The target is a cold shock domain-containing protein from Nocardia, possibly just one domain of it.

Target sequence: MGPTGWHDSRIACPERKFVNGQPAARGIVKWFNIARGFGFITIDDGPDIFVHYSAIPPNRRVGDFRVLYPGERVEFGIGPGSVDRTQALDIRLLNEG

Starting binder sequence: SMMKKILRKIREIEELYRELMEILEERADKDERFRQLYEDLEFFSSYAIRRIKQEASAEKIDEARLIRFLDGVIDFLKNIYKIVKSMMKEEEQ

The two are predicted to dock like this:
Amino acid sequence: MGPTGWHDSRIACPERKFVNGQPAARGIVKWFNIARGFGFITIDDGPDIFVHYSAIPPNRRVGDFRVLYPGERVEFGIGPGSVDRTQALDIRLLNEG
Amino acid sequence: SMMKKILRKIREIEELYRELMEILEERADKDERFRQLYEDLEFFSSYAIRRIKQEASAEKIDEARLIRFLDGVIDFLKNIYKIVKSMMKEEEQ
């Protein structure tokens, strides 16, 4: 593997151990309801995790609404959610460039 | 003209929306994934119409911004269409 990809921004992002001081994880978007502003991501080899629209990068939107599509690969921090649950924070789309 | 381009894009959105809704209405009661996409499209179409009316009613219409919004809606609908087609292929399995 030489120094290929001099101008290739499609190279997969390195895995992060933490995101904003929270343990990092990767997963696949299961579904996301645009109107309600939440959805779920299936963690790689793990459970589904809740995601609120505020965790989605602001530039990932149509008009005023942030979006995720089923099947997208994502990286995120696992942080506190409601009462006894966790949620995905600071989502990064993988292989988006 | 920019107005002709805007009207053409609105018609493309209407056609994509109509095609998607026909597919989703047939399947929404049978599969939660189709149900959720159906609800998203109903919500988003209402939002898109409202946003277009607001932009078109402005004292100074920002046509470039409106075109960018319409292109975003078209891209959204095309992505949903790809997902729906993939889900329909799963039904065949």
């Amino acid at each position: 593997m030489g120094p290929t990809g001099w101008h290739d921004s499609r190279i997969a992002c390195p895995e992060r151990k933490f995101v904003n001081g929270q343990p990092a994880a990767r997963g696949i978007v299961k579904w996301f309801n645009i109107a309600r502003g939440f959805g779920f991501i299936t963690i790689d080899d793990g459970p589904d995790i809740f995601v609120h629209y505020s965790a989605i990068p602001p530039n990932r939107r149509v008009g005023d609404f942030r979006v995720l599509y089923p099947g997208e690969r994502v990286e995120f921090g696992i942080g506190p959610g409601s009462v006894d649950r966790t949620q995905a924070l600071d989502i990064r789309l993988l292989n988006e460039g | 003209s920019m107005m002709k381009k805007i009207l053409r894009k609105i018609r493309e959105i209407e056609e994509l929306y109509r095609e998607l809704m026909e597919i989703l209405e047939e399947r929404a009661d049978k599969d939660e994934r189709f149900r959720q996409l159906y609800e998203d499209l109903e919500f988003f179409s209402s939002y898109a119409i409202r946003r277009i009316k607001q932009e078109a009613s402005a004292e100074k219409i920002d046509e470039a911004r409106l075109i960018r919004f319409l292109d975003g809606v078209i891209d959204f609908l095309k992505n949903i269409y790809k997902i729906v087609k993939s889900m329909m292929k799963e039904e065949e399995q």

All structures and effects on binding described here are a prediction model's best estimates, and none is a measurement.

## Mutant 1: position 44

What is the effect of changing F to I at position 44, in the binder's helix 2?

Result: The mutation is computed to be strongly favorable and enters the parent sequence. F44 rested against the target's V62 alone, whereas I44 reaches both V62 and I34. Binder F43 also gains contact with I34, although binder Y47 stops packing against target D64. A compact, branched side chain probably fits between these two nonpolar loop residues better than a ring does.

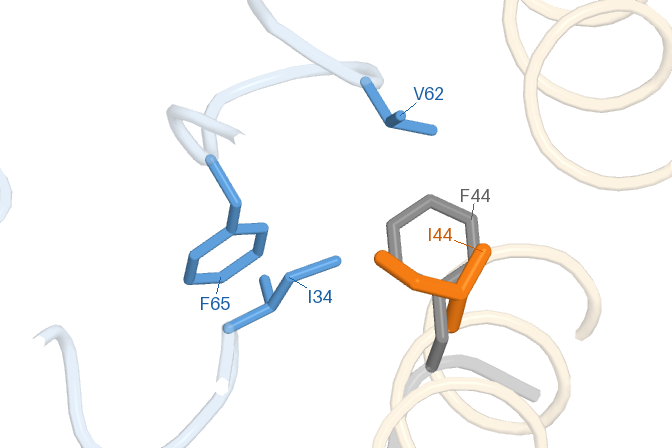
F to I at position 44 beside target I34, V62 and F65, with the old side chain gray, the new one orange and target residues blue. Throughout, dashed lines are the polar contacts of just the one model drawn; the description keeps to bonds found in a majority of the models.

## Mutant 2: position 47

How does Y to R at position 47, in helix 2, compare with the parent sequence?

Result: The mutant is expected to be a much weaker binder and is dropped. Y47 lies against the target's G63 and F65 and hydrogen bonds to D64, including its backbone. R47 keeps only the F65 contact. Arginine could in principle pair with D64, but no such pair appears, and its flexible chain seems a poor substitute for the ring.

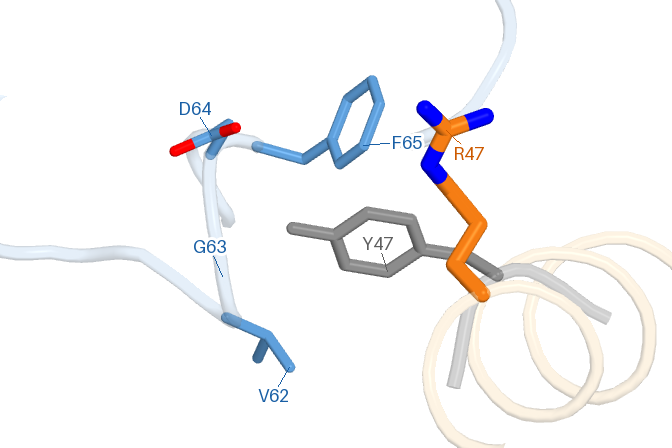
Y to R at position 47, with target V62, G63, D64 and F65.

## Mutant 3: position 44

What follows from I to P at position 44?

Result: The predicted effect is strongly negative, so I44 stays. Isoleucine bridges the target's I34 and V62, but with proline the model cannot place the binder reliably. Proline lacks a backbone NH and probably distorts helix 2 in the middle of its binding face.

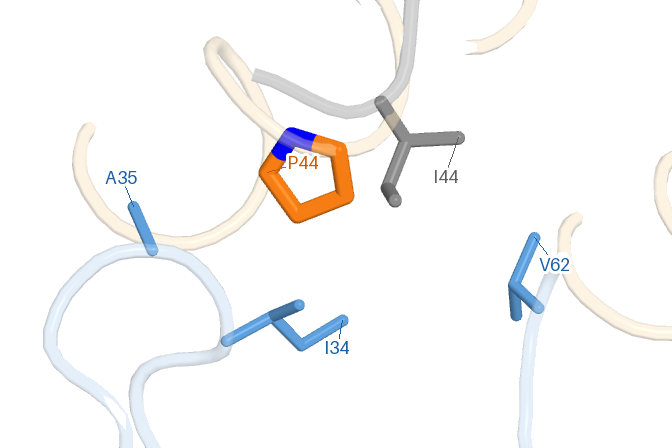
I to P at position 44, overlaid on the parent's pose, with target I34, A35 and V62.

## Mutant 4: positions 37, 43 and 83

What happens with L to F at position 37 and F to Y at position 43, in helix 2, plus I to Y at position 83, in helix 3?

Result: This mutant is far inferior by the score and is discarded. In the parent sequence, L37 meets the target's P70, F43 covers I34, A35 and F65, and I83 meets Y69 and P70. The mutant has no dependable docking. All three side chains grow and may crowd the interface, but none can be blamed individually.

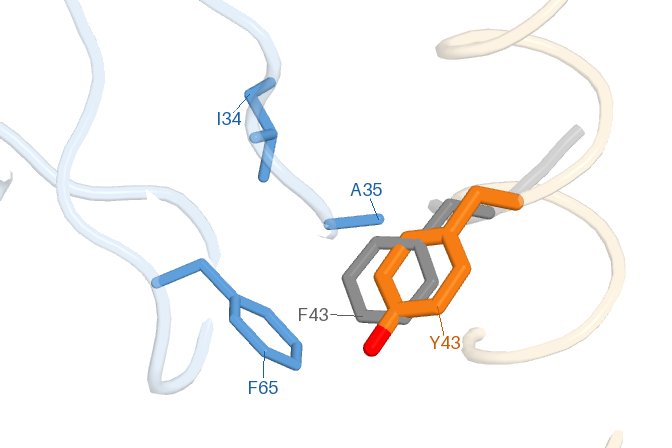
F to Y at position 43, with target I34, A35 and F65.

## Mutant 5: position 35

Does R to M at position 35, in helix 2, alter the prediction?

Result: The predicted effect is neutral, and the parent sequence stands. Binder R35 sits near the target's R36, another positive charge. Methionine removes that pairing but makes no lasting contact, which suggests that the repulsion costs little.

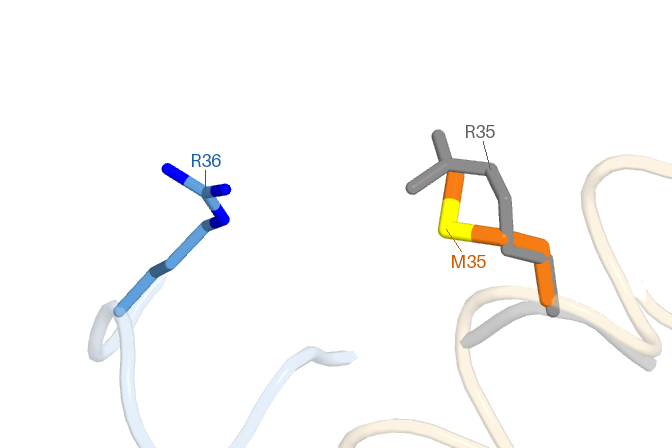
R to M at position 35, with target R36.

## Mutant 6: position 83

What does I to V at position 83 do?

Result: The mutant is about level by the score, and I83 is retained. Isoleucine touches the target's Y69 and P70, while the shorter valine reaches only P70. This position's contact with Y69 appears dispensable.

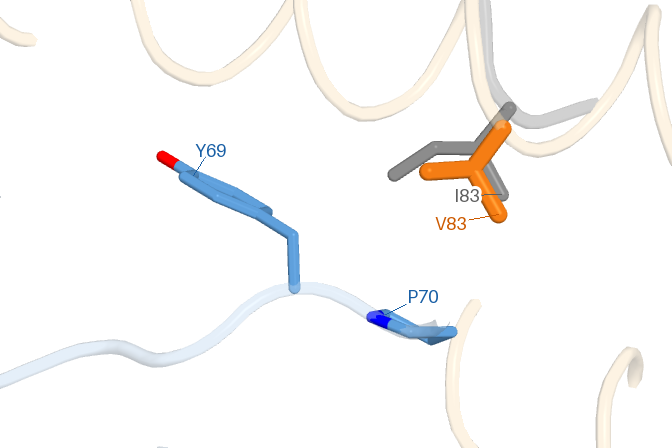
I to V at position 83, with target Y69 and P70.

## Mutant 7: positions 33, 36 and 80

Consider R to W at position 33 and Q to N at position 36, in helix 2, with I to N at position 80, in helix 3. How does the mutant fare?

Result: It is a poorer predicted binder and is set aside. R33 only grazed the target's K30, whereas W33 leans on W31. N36 preserves the W31 contact and the hydrogen bond to target N33, now packing against N33 too. N80 still touches target Y69, and binder D40 gains a hydrogen bond to the backbone of target A35. These contacts do not explain the decline, though a polar amide may suit Y69 less than isoleucine does.

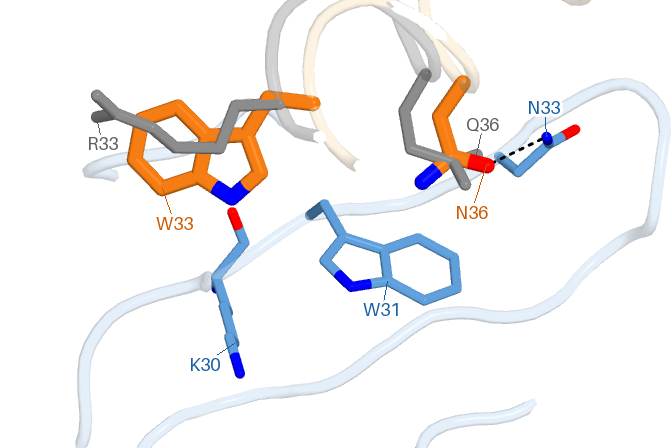
Q to N at position 36 and R to W at position 33, with target K30, W31 and N33.

## Mutant 8: positions 33, 39 and 73

What comes of R to Q at position 33 and E to H at position 39, in helix 2, with V to K at position 73, in helix 3?

Result: The combination is computed to be highly unfavorable and is not kept. Binder R33 and V73 only brush the target's K30 and V62, respectively, while E39 hydrogen bonds to target N33 and forms a salt bridge with target R36. The mutant's placement is uncertain. Losing the acid or putting a charge near V62 could be responsible, but the two are not separated here.

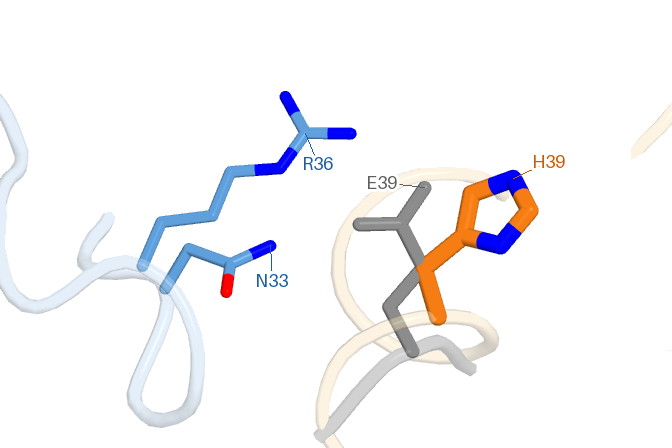
E to H at position 39, overlaid on the parent's pose, with target N33 and R36.

## Mutant 9: position 47

What is predicted for Y to A at position 47?

Result: A much weaker binder is expected, so Y47 remains. Alanine loses the contact with target G63 and the hydrogen bonds to D64, and scarcely reaches F65. Together with the arginine mutant, this suggests that the loop needs the broad coverage tyrosine provides.

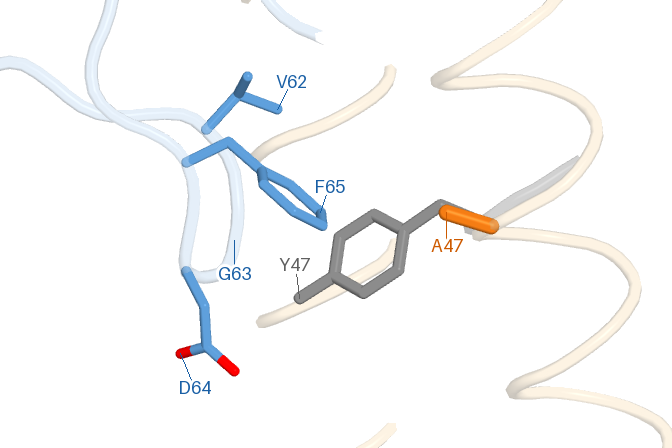
Y to A at position 47, with target V62, G63, D64 and F65.

## Mutant 10: position 79

How does N to R at position 79, in helix 3, affect the design?

Result: The mutant is a better predicted binder and becomes the parent sequence. Like asparagine, arginine lies against the target's Y69, but its longer, charged side chain also forms a salt bridge with target E72. That gain apparently outweighs the nearby positive charge of target R60.

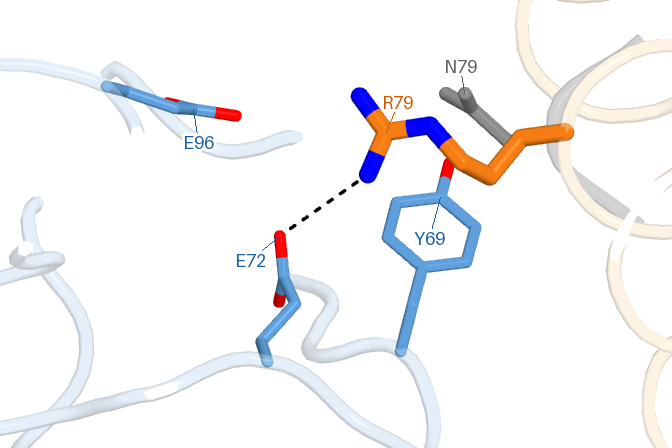
N to R at position 79, with target Y69, E72 and E96.

## Mutant 11: positions 27, 33 and 80

What happens when R to Y at position 27, in helix 1, joins R to W at position 33 and I to Q at position 80?

Result: The predicted effect is strongly negative, and the mutations are dropped. Neither residue at position 27 engages the target. W33 again meets target W31, Q80 still touches Y69, and binder D40 gains a hydrogen bond to the backbone of target A35. However, binder F43 loses target I34 and binder I44 loses V62, which may account for the decline. As in mutant 7, position 80 turns polar, making it a suspect without isolating it.

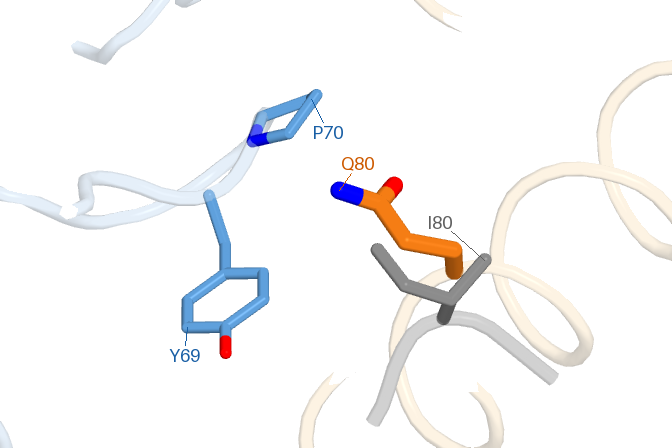
I to Q at position 80, with target Y69 and P70.

## Mutant 12: positions 33, 36 and 43

How do R to K at position 33, Q to E at position 36 and F to M at position 43 perform together?

Result: The mutant is far inferior by the score, leaving the parent sequence unchanged. Binder R33 makes only a glancing contact, but Q36 packs against target W31 and hydrogen bonds to N33, and F43 spans I34, A35 and F65. No trustworthy complex emerges after the mutations. Losing the ring at 43 or charging position 36 are both plausible causes.

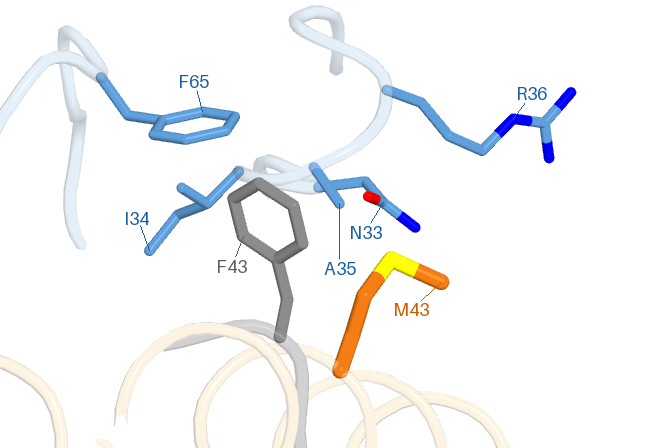
F to M at position 43, with target N33, I34, A35, R36 and F65.

## Mutant 13: positions 33, 40 and 72

What is the outcome of R to W at position 33 and D to N at position 40, in helix 2, with G to Q at position 72, in helix 3?

Result: The mutant is superior by the score, and all three mutations join the parent sequence. W33 only skims the target's K30 and P70. D40 packed against target N33 and I34 and hydrogen bonded to the I34 backbone. N40 gives up the N33 packing but adds a bond to the F32 backbone, plausibly because an amide can donate as well as accept. Where G72 hardly reached target V62, Q72 packs against it and hydrogen bonds to the G63 backbone. The new backbone bonds are a likely explanation, though no single mutation can be credited.

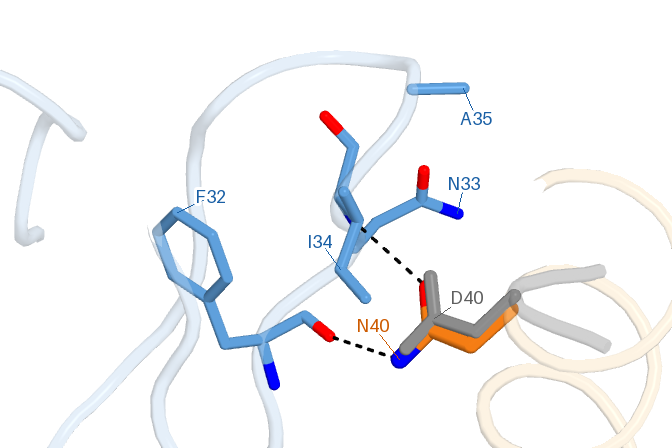
D to N at position 40, with target F32, N33, I34 and A35.

## Mutant 14: position 39

Does E to Q at position 39 make a difference?

Result: Predicted binding is essentially unchanged, and E39 stays. Both side chains hydrogen bond to the target's N33. The earlier salt bridge with target R36 is already absent from this parent sequence, so the charge seems to add little.

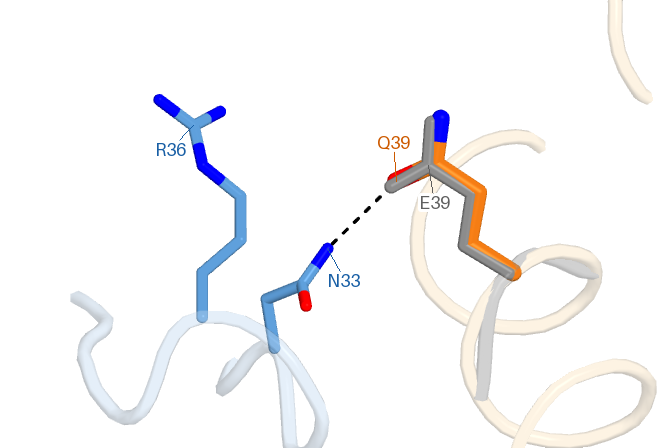
E to Q at position 39, with target N33 and R36.

## Mutant 15: position 69

What does F to A at position 69, in the binder's helix 3, do?

Result: The mutation is computed to be neutral and is not adopted. Alanine gives up the contact with target G63, and binder Y47 loses its hydrogen bonds to D64, while binder W33 settles against target W31. Either that gain compensates or the lost contacts matter little, so Y47's value may lie largely in its ring.

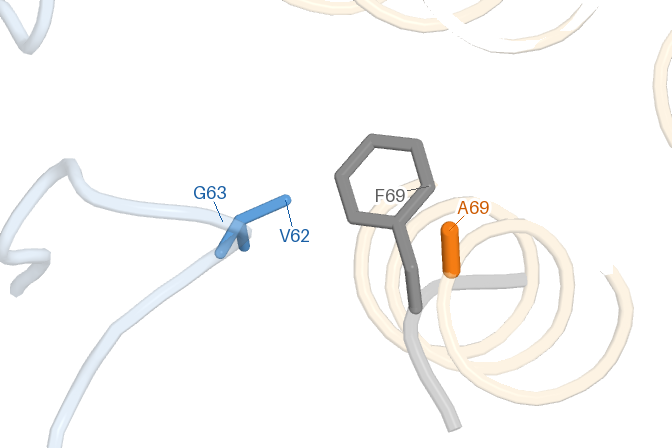
F to A at position 69, with target V62 and G63.

## Mutant 16: positions 52, 55 and 57

What follows from I to T at position 52, E to D at position 55 and S to A at position 57, all in helix 2?

Result: The mutant is a comparable predicted binder, and the parent sequence is kept. None of these positions holds a contact with the target before or after, which fits the lack of effect.

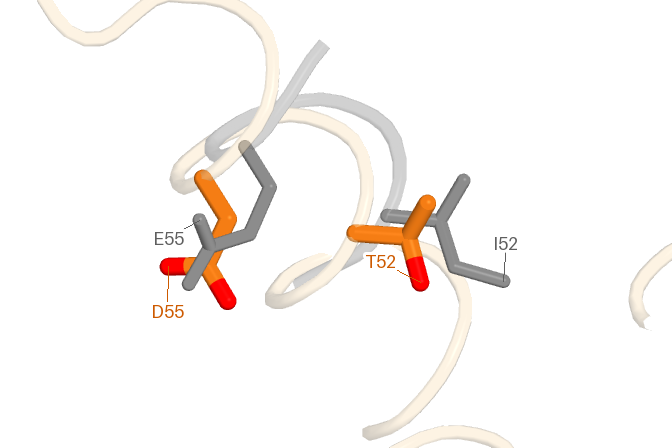
I to T at position 52 and E to D at position 55, with no target residue near enough to draw.

## Mutant 17: position 44

How does I to Y at position 44 compare?

Result: The mutant is expected to be a much weaker binder, so I44 is retained. Tyrosine touches the target's V62 but misses I34, as phenylalanine did. Binder Y47 also loses its hydrogen bonds to D64, and binder F69 leaves G63. Since mutant 15 tolerated those latter losses, the ring's poor fit between I34 and V62 is the likelier cause.

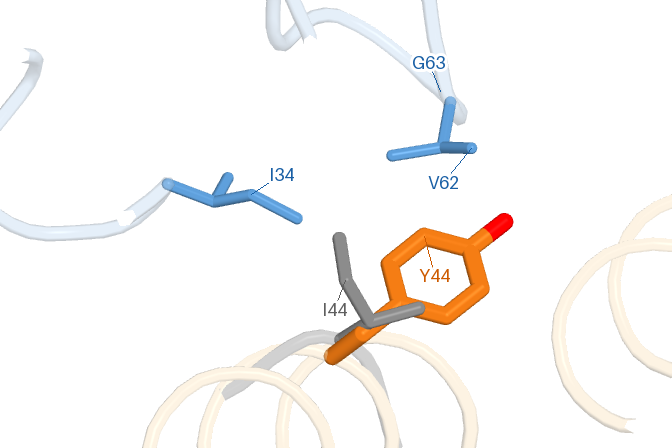
I to Y at position 44, with target I34, V62 and G63.

## The final design and what the predictions favor

The best design is mutant 13, a far better predicted binder than the starting sequence. It carries W33, N40, I44, Q72 and R79.

Final binder sequence: SMMKKILRKIREIEELYRELMEILEERADKDEWFRQLYENLEFISSYAIRRIKQEASAEKIDEARLIRFLDQVIDFLKRIYKIVKSMMKEEEQ

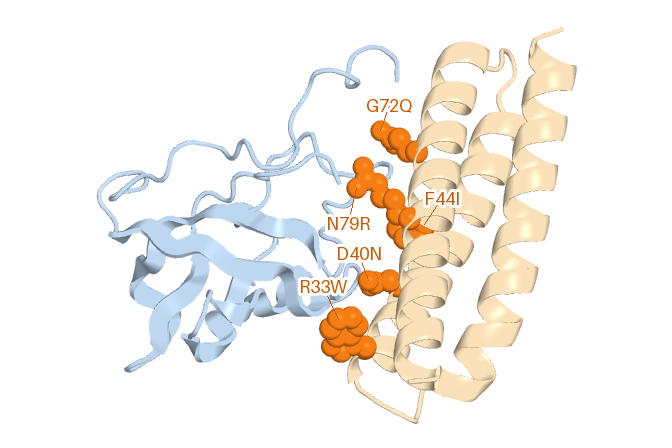
The final complex, with the target pale blue, the binder pale orange and side chains that differ from the start as orange spheres.

The predictions favor close nonpolar packing from helices 2 and 3 against the target's loop residues I34, V62, F65 and Y69. Binder position 44 does best with a compact, branched side chain that reaches both I34 and V62, and position 47 with tyrosine lying along G63 to F65. Binder F43, F76 and I80 complete this surface, although none was mutated alone.

Around that core, the predictions favor arginine at binder position 79 to pair with target E72. Amides at 40 and 72 bond to the target's backbone and were favorable as a set with W33. Binder Q36 and either E or Q at 39 hydrogen bond to target N33. Positions 35, 52, 55, 57, 69 and 83 tolerate the substitutions tried in mutants 5, 6, 15 and 16.

The predictions argue against aromatic rings or proline at 44, and against arginine or alanine at 47. Replacing F43 or making position 80 polar also looks risky, though that evidence comes only from combined mutations.